# Designing a minibinder against ribosome-binding factor A

Target, ribosome-binding factor A: MAKHRSNRLAETLKQEISQLIREELKDPRIGFVTVTSVEVADDLGNAKVYVSVLGDSQQAKDSLDALKRAAGFVRSEIGKRVRLRHAPEIVFKYDTSIEHGAHIAQLLRGVKQEEEKDEGESHDQ

Starting binder: GDEELRRLGREIADEFIKDYPLSIVREYAAHLAEPKYGRERYRFKQVLKRYGISDRAADILTDAIAEQLVEKLKQQ

Predicted structure:
């Protein structure tokens, strides 16, 4: 019974925190961030929010730092929107279980190289 | 040229589909394709531009990625 409550809260928090990041957090250092999972402690007092950030390691660090600075605001908004008497403390963590970036980074370098081929030509099509 | 940029965009979309859970891919497709998610599209373009990609190429690439994601999701 307690496991079902924490799991349902985790699912709700994933949806609500994802929405808050998209709509309410205006910090330009927040890049393209995806909430991959939320883990809520059994006593409902703590929520770990795992995120994936598209980009290099510096972009990921900048985004995570900005999210950490916003954790209090996120907690406050969650308390209002989910109507929780005691909103859980929010802790953002980088999700290391998803390997992405190396192959995508290679493809993005190909885009840059394609632009450089066109740079010395005045063909605008 | 632009067609090669579109091809690269389709390859990137295929990589997202391979690497991410389907529910996340659906969010990406919506965020890049639907007008109401302009902030998310803007954030995505800023990531591309940090790789040195021009604003014009970022637009072409983002559109190609979005189109490929939407197309592949129809096949699910």
């Amino acid at each position: 019974m307690a496991k079902h409550r924490s799991n349902r809260l985790a699912e709700t928090l994933k949806q609500e925190i994802s929405q808050l990041i998209r709509e309410e957090l205006k910090d330009p250092r927040i890049g393209f961030v995806t909430v991959t999972s939320v883990e809520v402690a059994d006593d409902l007092g703590n929520a770990k929010v795992y995120v994936s950030v598209l980009g290099d390691s510096q972009q990921a660090k900048d985004s995570l730092d900005a999210l950490k600075r916003a954790a209090g605001f996120v907690r406050s908004e969650i308390g209002k929107r989910v109507r929780l008497r005691h909103a859980p403390e929010i802790v953002f963590k980088y999700d290391t279980s998803i390997e992405h970036g190396a192959h995508i980074a290679q493809l993005l370098r190909g885009v840059k190289q394609e632009e450089e081929k066109d740079e010395g030509e005045s063909h605008d099509q | 040229g632009d067609e090669e940029l579109r091809r690269l965009g389709r390859e990137i979309a295929d990589e997202f589909i391979k690497d991410y859970p389907l529910s996340i891919v659906r969010e990406y497709a919506a965020h890049l394709a639907e007008p109401k998610y302009g902030r998310e599209r803007y954030r995505f373009k800023q990531v591309l531009k940090r790789y040195g990609i021009s604003d014009r190429a970022a637009d072409i690439l983002t559109d190609a990625i979005a189109e490929q994601l939407v197309e592949k999701l129809k096949q699910q």

Every structure and effect described here comes from computational prediction, not from measurement.

## Binder helix 1 and the patch around target R22

Q: What do G1S and D19E together do to the starting binder?

A: The pair is predicted to be neutral. At the binder's N-terminus, serine makes the same hydrogen bonds to target E114 and D118 as glycine, since these use its backbone. In helix 1, the longer E19 only grazes the region around target H100, much as D19 does. The starting binder remains the running best.

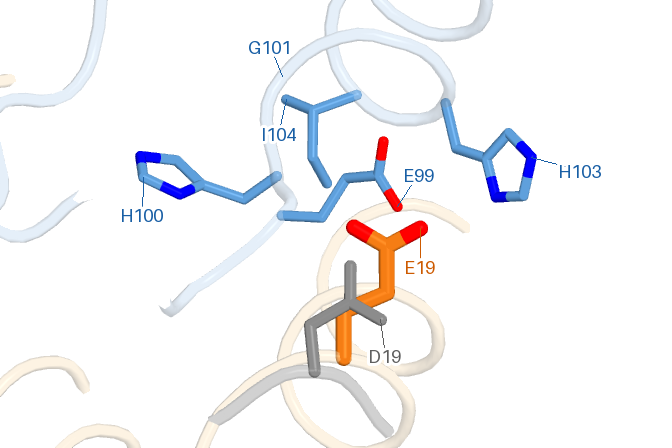
D19E is shown with the old side chain in gray, the new one in orange, and target E99, H100, G101, H103 and I104 in blue. Here and below, any dashes link polar atoms that lie close in one sampled model; the text counts only contacts that most of the models share.

Q: How does E40M, in binder helix 3, fare?

A: This mutation is predicted to be strongly beneficial. Glutamate lies against target R22 and forms a salt bridge with it. Methionine gives up the bridge but touches both R22 and target F32, and binder R43 also gains contact with that ring. A flexible nonpolar chain probably suits the ring and the arginine's hydrocarbon stem better than a charge does. This candidate becomes the running best.

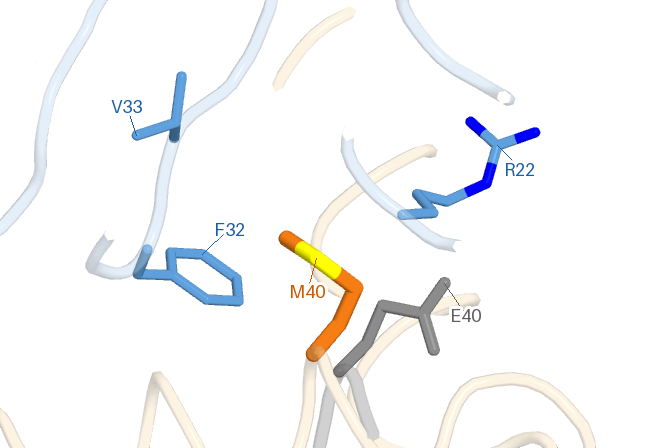
E40M is shown with target R22, F32 and V33.

## Binder helices 1 and 2 along the target's helix and strands

Q: What follows from E15A in helix 1 with I24L in helix 2?

A: The combination is predicted to be beneficial. A15 still touches target H103, but lacks the glutamate's hydrogen bond to it and its contacts with target I104 and L107. Position 24 trades target T36 for T34 and I98, and binder E27 now reaches T34 too. Leucine's shape may fit this surface better, though neither mutation is tested alone. Both join the running best.

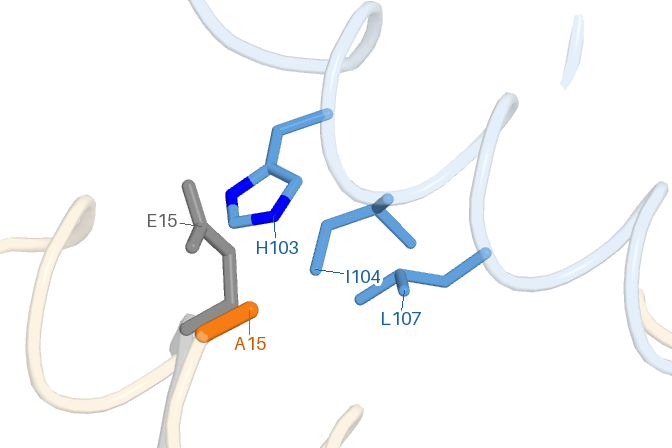
E15A appears beside target H103, I104 and L107.

Q: What is the effect of L8I with L24T?

A: Together they are predicted to be deleterious. In helix 1, I8 keeps the leucine's contact with target V111 but not with E114. The shorter, more polar T24 loses target T34 and I98 and finds no lasting partner. Reduced packing at either site could be responsible, and the running best keeps both leucines.

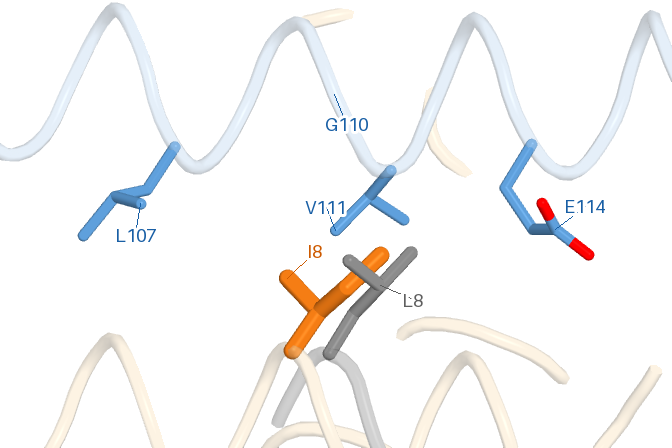
L8I is drawn with target L107, G110, V111 and E114.

Q: How does a candidate with F16V in helix 1 and L48Y in helix 3 compare?

A: It is predicted to be strongly deleterious. The ring of binder F16 rests on target L54 and I104, which valine hardly reaches. Y48 meets target L108 just as leucine does. Losing a large nonpolar bridge between the target's strand and helix is a plausible cause, but the tyrosine's bulk may also matter. Neither mutation is kept.

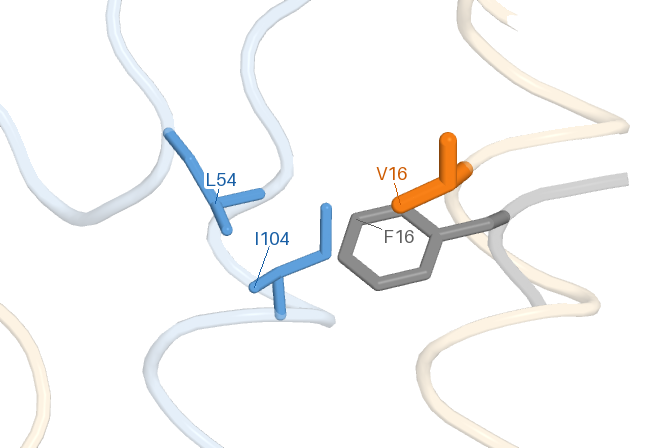
F16V is shown near target L54 and I104.

Q: What happens when D19H in helix 1 accompanies R43M in helix 3?

A: The result is predicted to be strongly deleterious. Binder R43 donates hydrogen bonds to the backbone of target I21, L25 and I30. Methionine lies against target P28, G31 and F32 but cannot make those bonds, and binder R39 takes over only some of them. H19 exchanges the aspartate's hydrogen bond to target H103 for a backbone bond to target H100, and touches both histidines. The arginine's loss seems the likelier cause, though it is not isolated. The running best is unchanged.

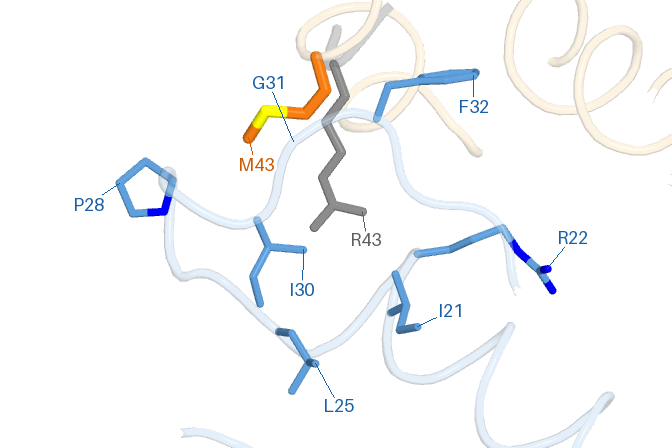
R43M appears among target I21, R22, L25, P28, I30, G31 and F32.

Q: What comes of placing isoleucine at two sites, F16I and L24I?

A: These mutations are predicted to be deleterious. I16 holds on to target I104 but loses L54, while I24 touches target T34 and T36 and no longer reaches I98. Isoleucine branches close to the backbone and may lack the shape or reach needed at either site. The running best retains F16 and L24.

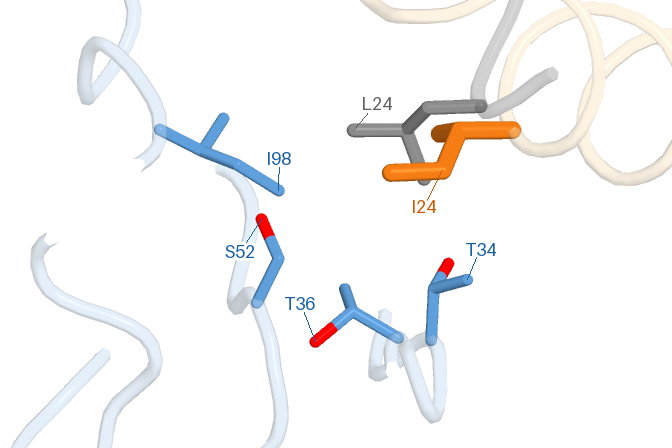
L24I is drawn with target T34, T36, S52 and I98.

Q: How does the binder respond to L8R in helix 1 and H31F in helix 2?

A: This pairing is predicted to be beneficial. R8 preserves the contact with target V111 and adds a salt bridge to target E114, as a long stem with a charged tip allows. F31 sits against target R22 and F32 like the histidine before it, but offers a less polar ring. Either change could supply the gain, and both are carried into the running best.

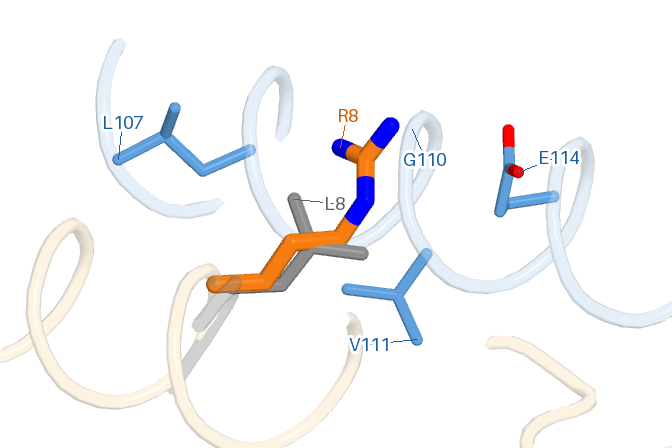
L8R is shown alongside target L107, G110, V111 and E114.

## The binder's loops and their neighbours

Q: What does Y37E, in the loop between helices 2 and 3, do?

A: It is predicted to be deleterious. Tyrosine leans on target R22, whereas glutamate makes no lasting contact with the target, despite a charge opposite to the arginine's. This suggests that a broad ring serves better here than the chance of a salt bridge. Y37 stays.

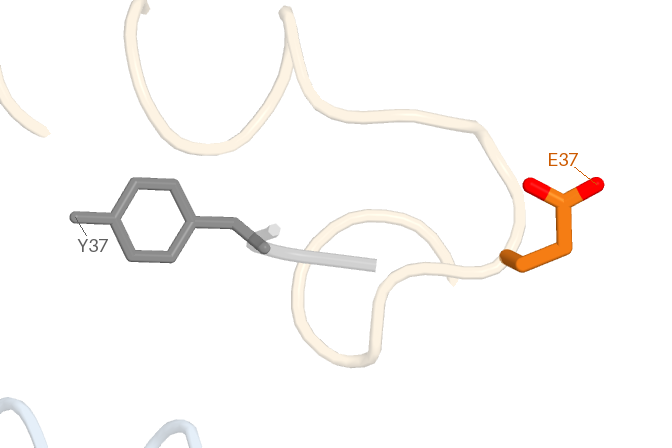
Y37E is shown with the old binder laid onto the new pose and no target residue near enough to draw.

Q: What is the outcome of S54Y, in the loop before helix 4, with R56K in that helix?

A: The two are predicted to be neutral. Binder S54 hydrogen-bonds to target E115 through both backbone and side chain, and tyrosine loses these bonds. Position 56 has no consistent target contact with either residue. The serine's bonds appear dispensable, although a new contact between binder L5 and target E115 may compensate. The running best stands.

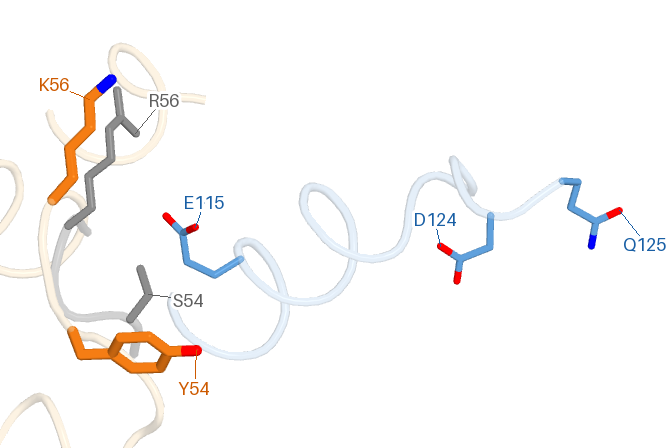
S54Y and R56K are drawn with target E115, D124 and Q125.

Q: How do Y28M in helix 2 and the loop mutation I53Y fare together?

A: This candidate is predicted to be strongly deleterious. M28 still meets target F32, though without an aromatic ring. Binder I53 touches target L108 and V111; tyrosine keeps L108 and hydrogen-bonds to its backbone, but loses V111. The salt bridge from binder R8 to target E114 also disappears. Poorer fit at either site could explain the drop, and neither mutation is adopted.

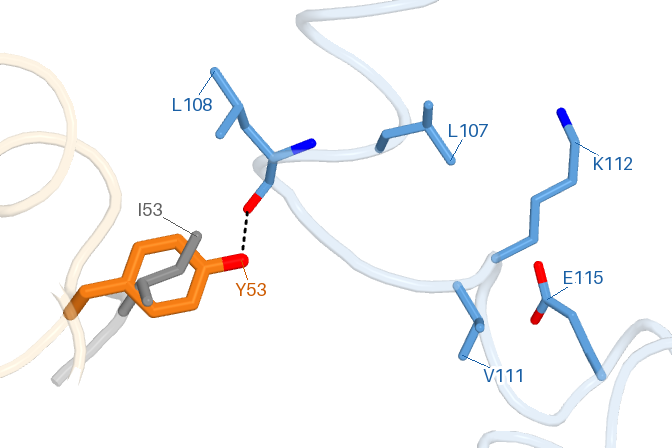
I53Y appears with target L107, L108, V111, K112 and E115.

## Around target F32, L108 and V111

Q: What happens when M40E puts glutamate back in helix 3?

A: The reversal is predicted to be strongly deleterious. The salt bridge with target R22 returns, but position 40 loses target F32, and binder F31 loses R22. This mirrors E40M and supports the inference that nonpolar packing is worth more here than the charge pair. The running best keeps M40.

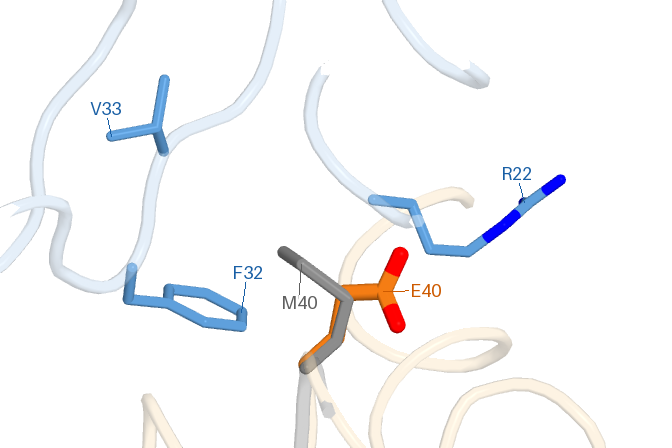
M40E is shown beside target R22, F32 and V33.

Q: What is the effect of L32A in binder helix 2?

A: This mutation is predicted to be strongly deleterious. Its own contacts explain little, since binder L32 only brushes target F32 and alanine has no regular target partner. However, binder F31 and Y37 both lose their hold on target R22, so the leucine may support the side chains that form this patch. L32 is retained.

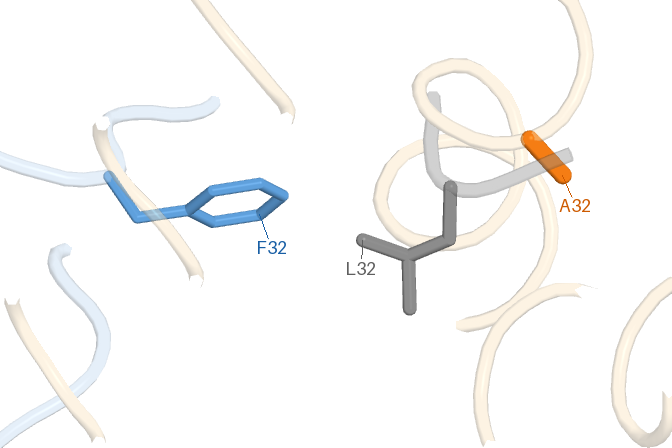
Binder L32A is drawn with target F32.

Q: What do D2N and L5Q, near the start of helix 1, change?

A: Their joint effect is predicted to be neutral. Position 2 has no lasting target contact before or after, and glutamine removes only the leucine's glancing touch on target V111. Binder G1 also loses its backbone hydrogen bond to target D118, suggesting that this tip of the binder contributes little. The running best stays as it is.

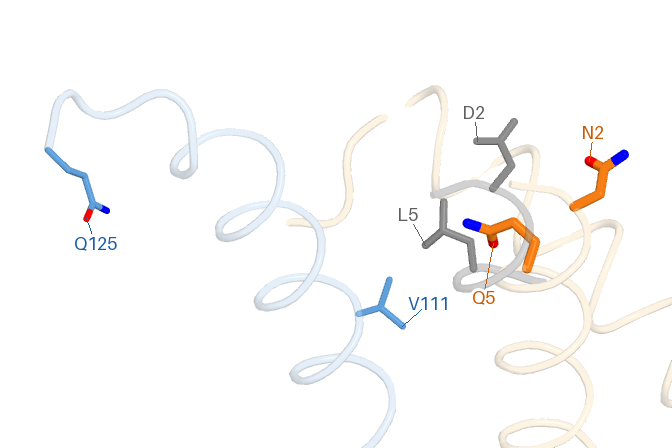
L5Q and D2N appear with target V111 and Q125.

Q: How does L24Y in helix 2 with R43I in helix 3 compare?

A: The combination is predicted to be strongly deleterious. Y24 keeps target T34 and I98 and adds T36. I43 remains against target G31 and F32 but forfeits the arginine's hydrogen bonds to the backbone of target I21, L25 and I30. The candidate carrying R43M loses the same bonds, which points to position 43, although a cost from the bulkier Y24 cannot be excluded. Both mutations are set aside.

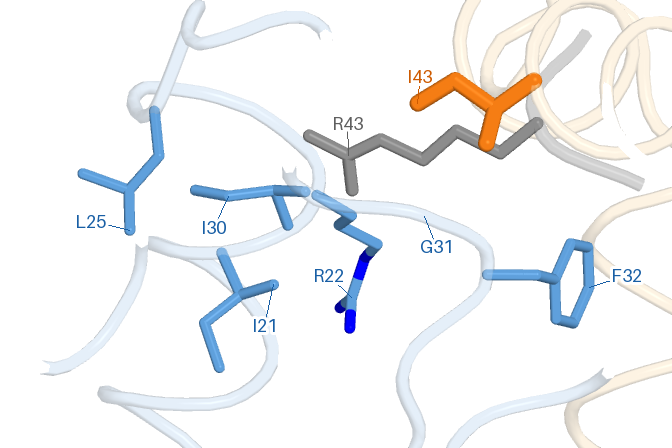
R43I is shown among target I21, R22, L25, I30, G31 and F32.

Q: What follows from L48V in helix 3?

A: The change is predicted to be neutral. Valine touches target L108 as leucine does, and binder I12 gains contacts with target I104 and L108. A smaller nonpolar side chain seems sufficient here, perhaps helped by I12. The running best continues with L48.

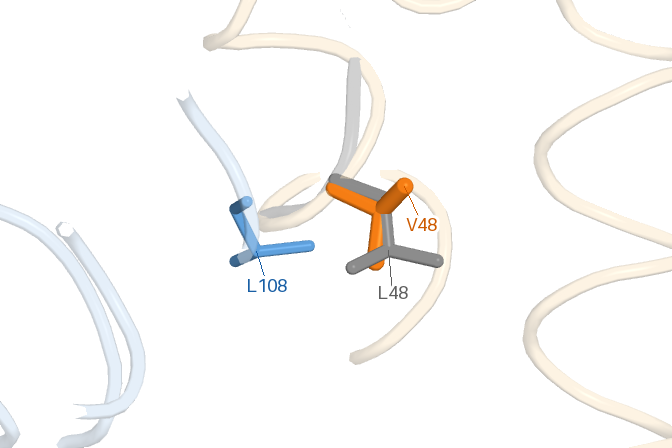
L48V is drawn next to target L108.

Q: How does M40K, a lysine in helix 3, fare?

A: Lysine is predicted to be strongly deleterious. Like methionine it touches target R22 and F32, and it even adds a hydrogen bond to the backbone of target V33. Yet binder F31 loses R22, and binder R43 loses F32. A positive charge near these arginines may unsettle the patch. Since glutamate also fares poorly, the site appears to favor an uncharged side chain, and M40 remains.

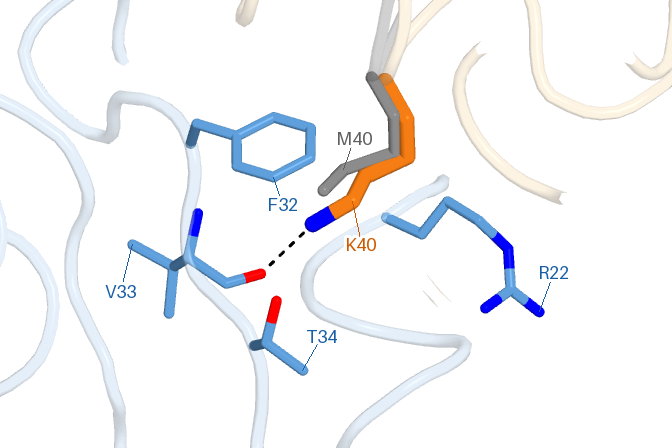
M40K appears with target R22, F32, V33 and T34.

## The interface as a whole

The best design overall carries L8R, E15A, I24L, H31F and E40M, a set predicted to be strongly beneficial relative to the starting binder. Its interface is modelled with confidence.

Its sequence is: GDEELRRRGREIADAFIKDYPLSLVREYAAFLAEPKYGRMRYRFKQVLKRYGISDRAADILTDAIAEQLVEKLKQQ

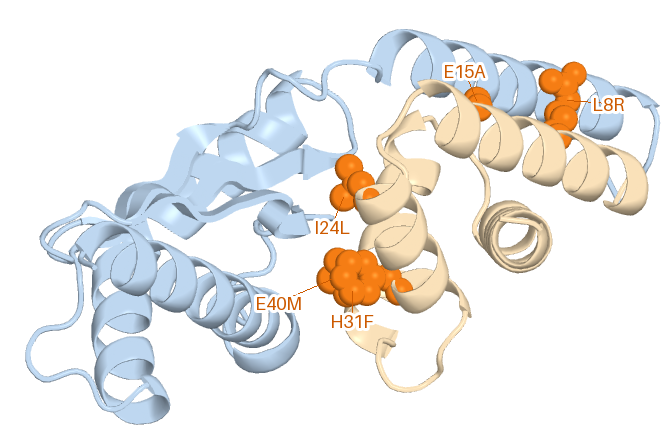
The whole final complex is shown with the target in pale blue, the binder in pale orange, and side chains that differ from the start as orange spheres.

The predictions most clearly favor nonpolar and aromatic cover for target R22 and F32. Single mutations support methionine at binder position 40, tyrosine at 37 and leucine at 32, the last probably as a support for its neighbours. Binder Y28 and F31 add rings to this patch, though they are tested only in paired mutations. Paired evidence also favors arginine at binder position 43, where it can hydrogen-bond to the backbone of target I21, L25 and I30.

Elsewhere, again from pairs, the predictions favor a large ring at binder position 16 spanning target L54 and I104, leucine at 24 against target T34 and I98, isoleucine at 53 against target L108 and V111, and arginine at 8 beside target E114. Binder position 48 accepts leucine or valine, while positions 1, 2, 5, 54 and 56 tolerate the changes tried.

The changes to avoid in the binder, according to the predictions, are a charge of either sign at 40, glutamate at 37 and alanine at 32, and probably also smaller side chains at 16 or nonpolar replacements for R43.